# A helical minibinder against a bacterial Hsp90

The target was a sequence from the molecular chaperone Hsp90 of an Oscillospiraceae bacterium, possibly a single domain. Its site combined a phenylalanine-rich surface, a cysteine-bearing patch and several acidic side chains.

Target sequence: MTAEKKNELVQAVLDAPSACPEFKECAKAYLEANEADKAEKAKILIAEAKEDISPIDGTIEFFASDMGKSFFGEEIAAQKLAHAKEIKAQGALYCDCPGCTAAKALIDNEEEFLA

Starting binder, 82 residues: QEERARRRLIEVLLIMLREFLESEKFKKSNDIKEVFRELKERAETLSFEELEEEFREVFRRFFGDRGQRRFFLMFLEHLKYQ

Backbone model:
């Protein structure tokens, strides 16, 4: 994996509105690191991605909950619940929000990213 | 549309305060209840940006679960564009 591609994966974390501050801080630390430190920052970033990614059942549980309905209203919460169930039926293991999408891209490419 | 988003965020604040005051899970946490009560007293005087920052800080301080914080961040994004 090229350095350019690695930076693209990490930049997706910073561009994700739904990425937690801790995840974004790890991504920023990687991009700002000198070459001697990037390998360590990459390992830390991968560990954070694994901590941040949401299992799809948790996403389903949230949008079915009173909190999810209060945040989004019943109509939009039902739409998001239906979407989560649909992608689960198609084999998704995780939420597909921008933050989880960025986390999954790092996790799925961990060996090449760390190489 | 900023004022609509601001009013929605205040509405969610009131819902969360009610849930925290009534929830067995949070009934023993005086710190989070006091933070929410104090924010409620100021909410009508805060801009949307100020309310957003206050909510981000509350979620950072009291919600260790990354999923709960992420869903809140998804909600903030929804407010800004919907």
């Amino acid at each position: 994996m090229t350095a350019e591609k690695k930076n693209e994966l990490v930049q997706a974390v910073l561009d994700a509105p739904s990425a937690c501050p801790e995840f974004k801080e790890c991504a920023k630390a990687y991009l700002e690191a000198n070459e001697a430190d990037k390998a360590e920052k990459a390992k830390i970033l991968i560990a954070e991605a694994k901590e941040d990614i949401s299992p799809i059942d948790g996403t389903i549980e949230f949008f079915a909950s009173d909190m999810g309905k209060s945040f989004f209203g019943e109509e939009i919460a039902a739409q998001k619940l239906a979407h989560a169930k649909e992608i689960k039926a198609q084999g998704a293991l995780y939420c597909d929000c921008p933050g989880c999408t960025a986390a999954k891209a790092l996790i799925d490419n961990e060996e090449e990213f760390l190489a | 549309q900023e004022e609509r988003a601001r009013r929605r965020l205040i509405e969610v604040l009131l819902i969360m305060l009610r849930e925290f005051l009534e929830s067995e899970k949070f009934k023993k946490s005086n710190d989070i209840k006091e933070v929410f009560r104090e924010l409620k007293e100021r909410a009508e005087t805060l801009s949307f940006e100020e309310l957003e920052e206050e909510f981000r800080e509350v979620f950072r301080r009291f919600f260790g679960d990354r999923g709960q914080r992420r869903f809140f961040l998804m909600f903030l994004e929804h407010l800004k564009y919907q």

Every structure and every effect on binding described here was computed, not measured. Each variant was compared with its parent, the best design up to that point, and all edits were made in the binder.

## Helices 1 and 4

The first variant had leucine in place of Arg8, proline in place of Gly64, lysine in place of Arg66 and serine in place of Arg70. Arg8 had hydrogen-bonded to the target backbone, and Gly64 had no stable contact. Arg66 had formed salt bridges with target Glu48 and Asp52, while Arg70 had hydrogen-bonded to target Asp52 and Ser54. Weaker binding was computed. No reliable pose emerged, and no single edit could be blamed.

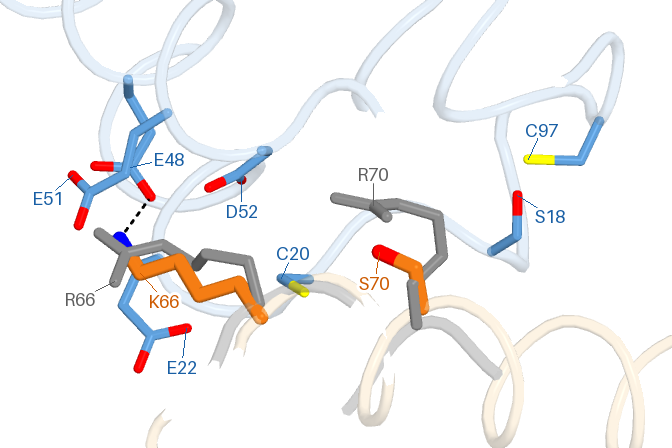
Lysine at 66 and serine at 70 near target Glu48, Asp52 and Cys97, with old side chains gray, new ones orange and target residues blue. Only one of the repeated predictions is pictured each time, with dashes for its possible hydrogen bonds; the text goes by what most predictions agree on, which may be fewer bonds.

Next came phenylalanine in place of Val12 and arginine in place of Met16, both of which had rested on target Phe71. This mutant was expected to bind less avidly than the parent. Its placement was uncertain, but added bulk and charge may have suited that aromatic ring poorly.

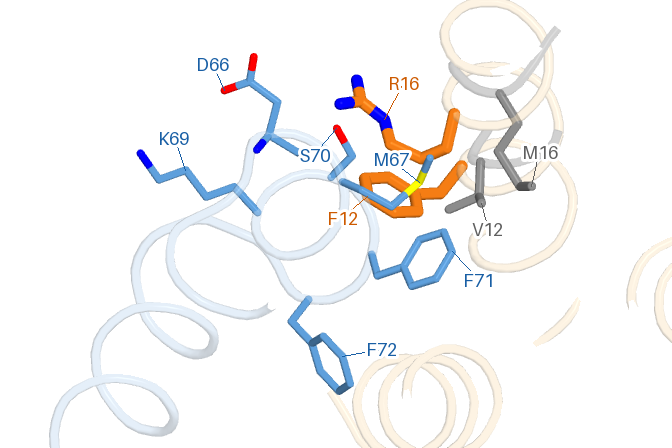
Phenylalanine at 12 and arginine at 16, overlaid on the parent's pose, near target Met67 and Phe71.

Another variant put asparagine in place of Phe71, glutamate in place of Phe72, tyrosine in place of Met74 and leucine in place of Phe75. Together the old residues had covered target Phe62, Phe63, Phe71 and Phe72. These edits greatly decreased predicted affinity. The complex was not dependably modelled, though polar groups would plausibly pack badly against so many rings.

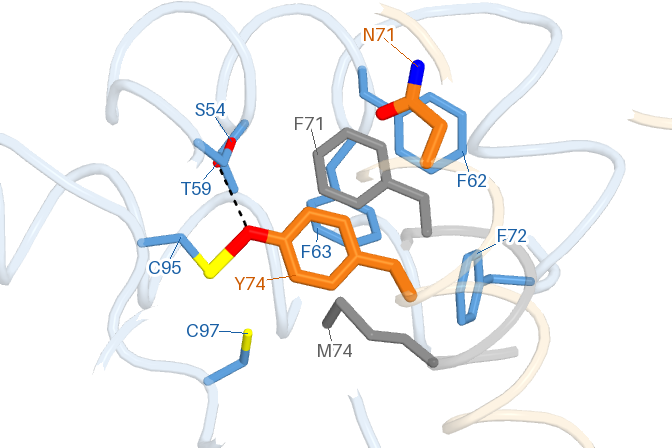
Asparagine at 71 and tyrosine at 74 near target Phe62, Phe63 and Cys97.

Tyrosine in place of Arg69 was paired with histidine in place of Phe71. The arginine had formed a salt bridge with target Glu22, and the phenylalanine had lain against target Thr59 and Phe62. The calculation gave weaker binding. With the pose unsettled, lost charge pairing and a more polar ring were only possible causes.

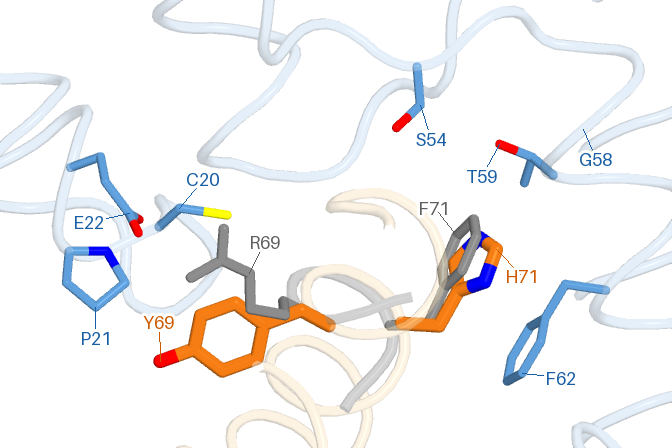
Tyrosine at 69 and histidine at 71 near target Glu22, Thr59 and Phe62.

Leucine in place of Met16 and isoleucine in place of Phe75 altered two neighbors of target Phe71, the latter also touching target Phe72. The mutant was predicted to bind less avidly. No trustworthy geometry was obtained, but both edits preserved hydrophobicity, so shape may have mattered.

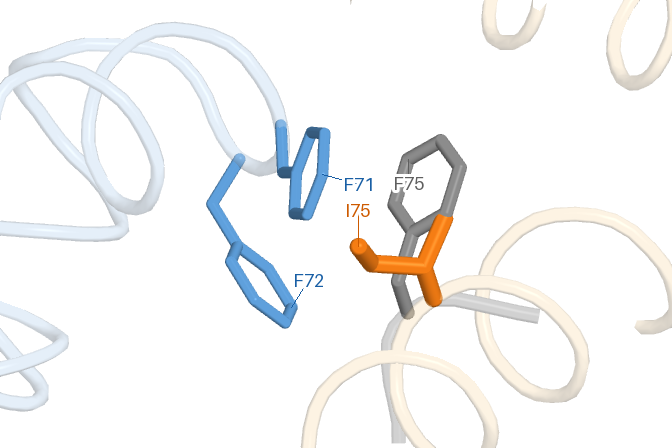
Isoleucine at 75 beside target Phe71 and Phe72.

Arginine in place of Glu77 reversed a charge beside target Pro17. Introducing it decreased modelled affinity. The binder's position was poorly defined, and the old contact offered no explanation.

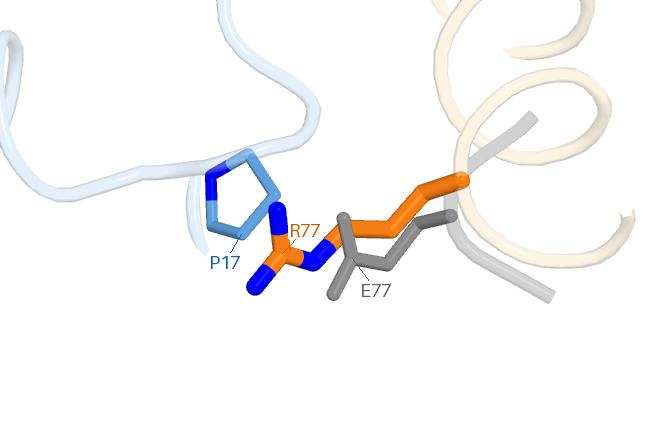
Arginine at 77 beside target Pro17.

Leucine in place of Arg8 was then combined with methionine in place of Phe75. Arg8 had bonded to the backbone of target Ser70 and Phe71, while binder Phe75 had met target Phe71 and Phe72. Much weaker binding was computed. No pose was convincing, although leucine's side chain could not have made those hydrogen bonds.

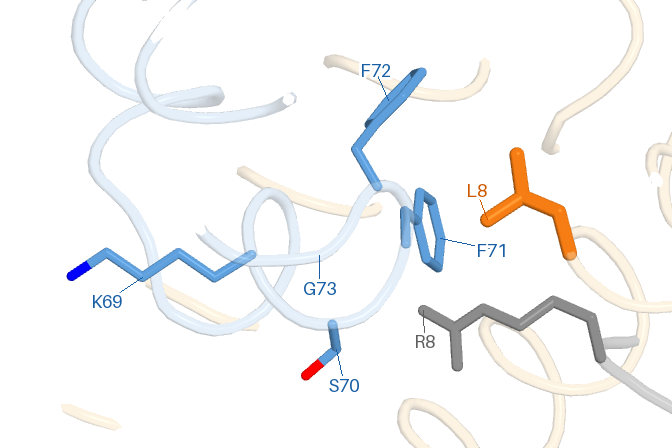
Leucine at 8, overlaid on the parent's pose, near target Ser70 and Phe71.

Phenylalanine in place of Arg69, the partner of target Glu22, also accompanied methionine in place of Phe75. This mutant was expected to bind less avidly. Its docking remained doubtful, and the loss of either the salt bridge or the ring at 75 could have contributed. The starting design remained the parent.

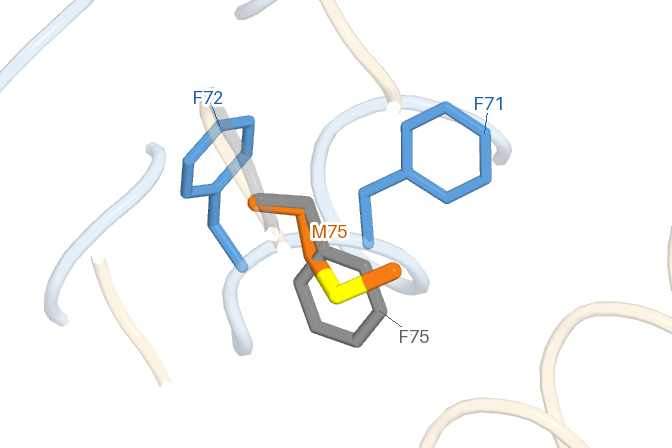
Methionine at 75 beside target Phe71 and Phe72.

## Helix 3 and the cysteine patch

One variant carried arginine in place of Phe59, tyrosine in place of Phe63, threonine in place of Arg70 and glutamine in place of Met74. Binder Phe59 had grazed target Phe71, and binder Phe63 had lacked a regular partner. Arg70 had lain against target Ser18, Cys97 and Cys100, and Met74 against target Phe63 and Cys97. The edits increased predicted affinity and were all carried forward.

Arg59 now formed a salt bridge with target Glu22, and Tyr63 rested on target Met67. Thr70 hydrogen-bonded to the backbone of target Ser18 while keeping both cysteine contacts, and Gln74 touched the target only lightly. Better charge pairing and a compact fit at the cysteines may have helped, but the contributions could not be separated.

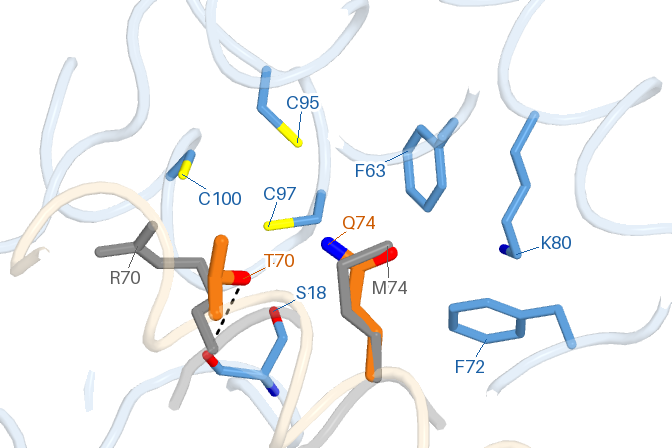
Threonine at 70 and glutamine at 74 near target Ser18, Phe63, Cys97 and Cys100.

Next were tyrosine in place of Arg56, which had brushed target Pro21, and serine in place of Gly67, whose backbone had bonded to target Ser54. Tighter binding was computed, and both edits were kept. Tyr56 settled onto target Pro21, while Ser67 retained the old bond and added a backbone-to-backbone one with target Glu51. Rings pack well on proline, and serine is less flexible than glycine, so either might have helped.

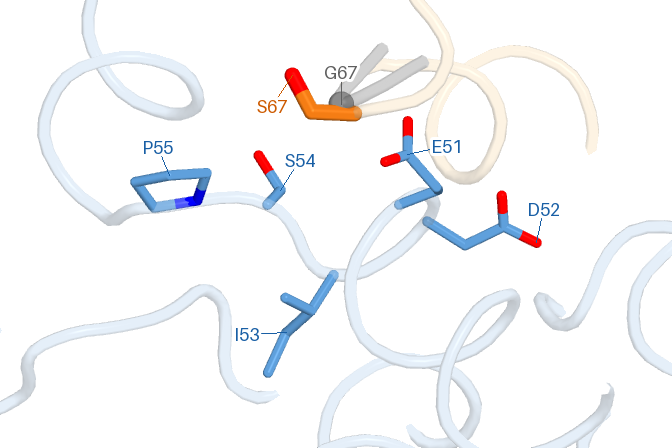
Serine at 67 near target Glu51 and Ser54.

## Around target Met67

Phenylalanine in place of Met16 changed a residue that now touched both target Met67 and Phe71. The mutant was predicted to bind less avidly than the parent. The new ring reached only target Met67, and binder Phe20 lost its contact there. Flexible methionine apparently spanned the two partners better.

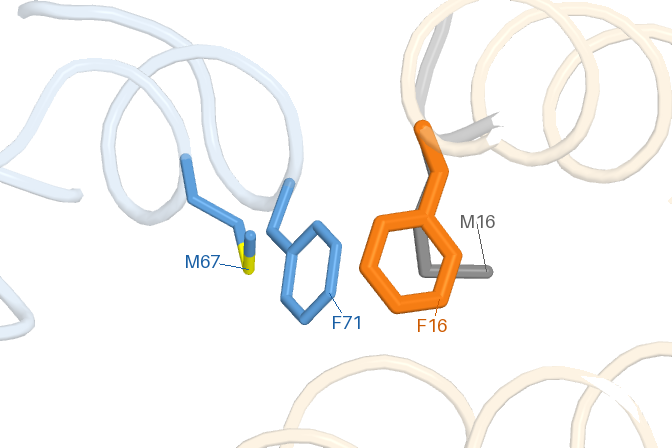
Phenylalanine at 16 near target Met67 and Phe71.

Valine in place of Met16 came with tyrosine in place of Phe20, methionine in place of Phe72 and valine in place of Glu77. The last three had touched target Met67, Phe71 and Pro17, respectively. The set decreased modelled affinity. Val16, Met72 and Val77 kept their partners, but Tyr20 and binder Tyr63 both left target Met67. Poorer coverage of that methionine was one possible cause.

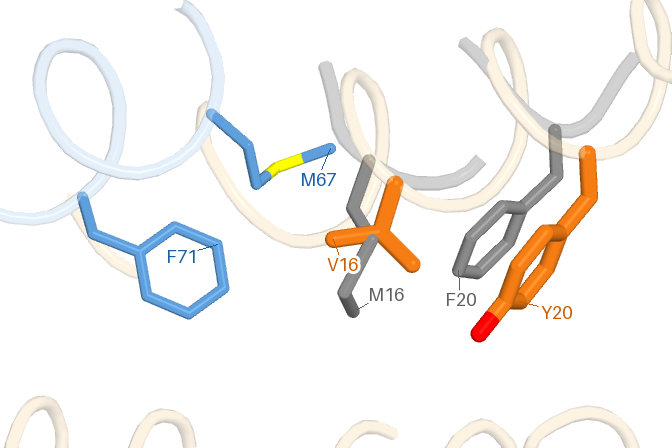
Valine at 16 and tyrosine at 20 near target Met67 and Phe71.

Arginine in place of Tyr63 changed the loop residue lying on target Met67. Far weaker binding was computed. The arginine found no lasting partner, binder Met16 left target Phe71, and the salt bridge from binder Arg59 disappeared. An uncharged ring here probably supported the surrounding contacts as well as its own.

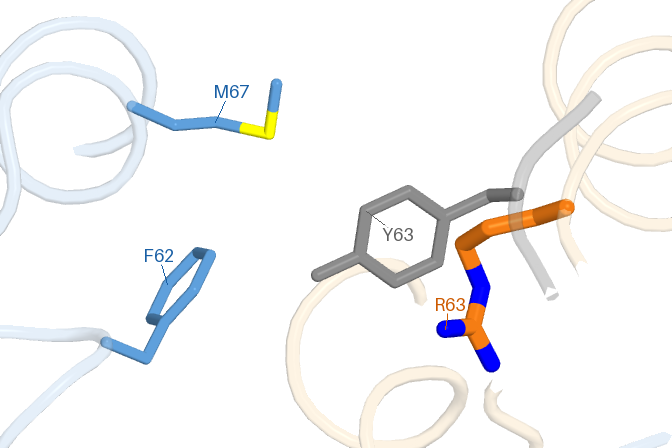
Arginine at 63 near target Phe62 and Met67.

## Along helix 4

Histidine in place of Thr70 altered the residue that bonded to target Ser18 and touched target Cys97 and Cys100. This mutant was expected to bind much less avidly. Histidine kept the cysteine contacts and reached target Ser54 and Cys95, but the hydrogen bond was gone, and binder Tyr63 left target Met67. The rigid ring probably fitted this polar niche poorly.

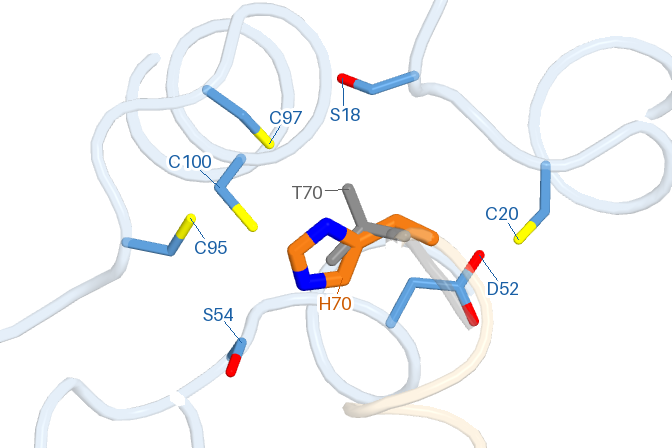
Histidine at 70 near target Ser18, Ser54, Cys95, Cys97 and Cys100.

Leucine in place of Phe71 was tried with phenylalanine in place of His78. Binder Phe71 had contacted target Ser54, Thr59, Phe62 and Phe63, and His78 had contacted target Phe72. The pair decreased predicted affinity. Leu71 kept the same neighbors and Phe78 added target Ile76, but binder Ser67 and Gln68 lost hydrogen bonds. Leucine may have filled the space less well, though neither edit was tested alone.

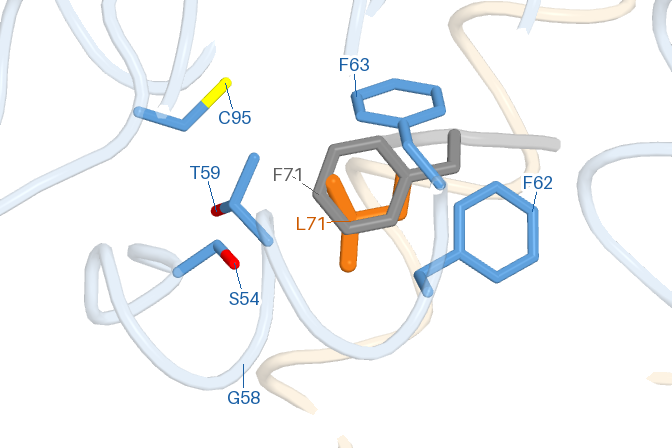
Leucine at 71 near target Ser54, Thr59, Phe62 and Phe63.

Methionine in place of Leu73 changed a residue lying on target Ser18 and Cys20. Tighter binding was computed, and the edit was kept. Met73 held both contacts and extended to target Pro21, although binder Phe20 and Gln68 lost contacts elsewhere. The longer, unbranched chain likely followed this surface more closely.

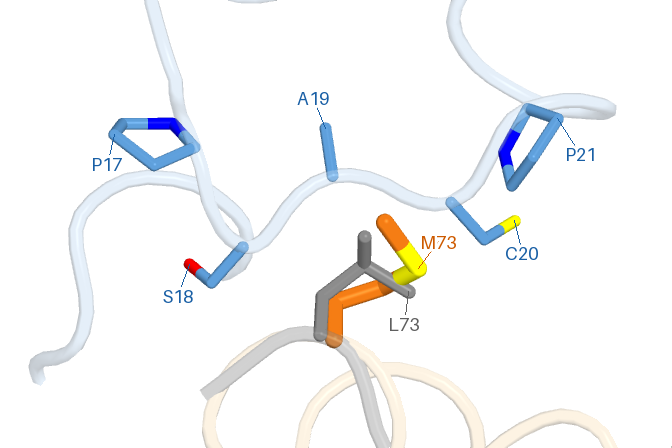
Methionine at 73 near target Ser18, Cys20 and Pro21.

## What the target wants

That variant was the best overall, with a confidently modelled interface and far better predicted binding than the start. It carried Tyr56, Arg59, Tyr63, Ser67, Thr70, Met73 and Gln74.

Final binder: QEERARRRLIEVLLIMLREFLESEKFKKSNDIKEVFRELKERAETLSFEELEEEFYEVRRRFYGDRSQRTFFMQFLEHLKYQ

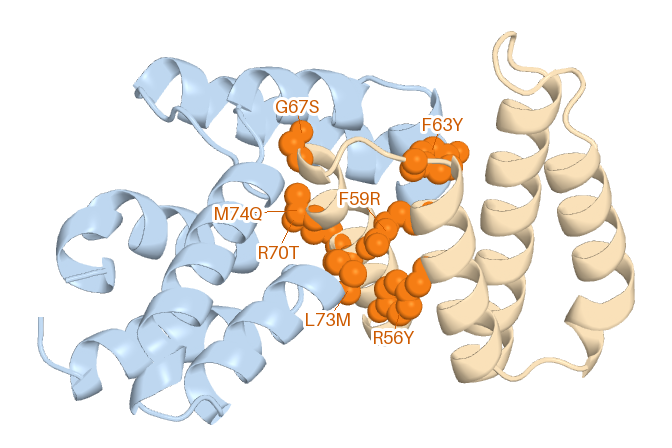
The final complex, with the target pale blue, the binder pale orange and side chains that differ from the start as orange spheres.

The predictions favored phenylalanines at binder positions 71, 72 and 75 against the target's aromatic surface, with Met16 and Tyr63 covering target Met67. They favored threonine at 70, bonding to target Ser18 beside the cysteines, and methionine at 73, reaching target Pro21. Arginines at 59, 66 and 69 complemented target Glu22 and Glu48, while Tyr56 and Ser67 added packing and backbone bonding.

Single edits gave the clearest predicted warnings: avoid arginine at 63 or 77, histidine at 70 and phenylalanine at 16. Replacing binder Arg8, Arg69 or the phenylalanines of helix 4 was also disfavored, but only in combination with other edits.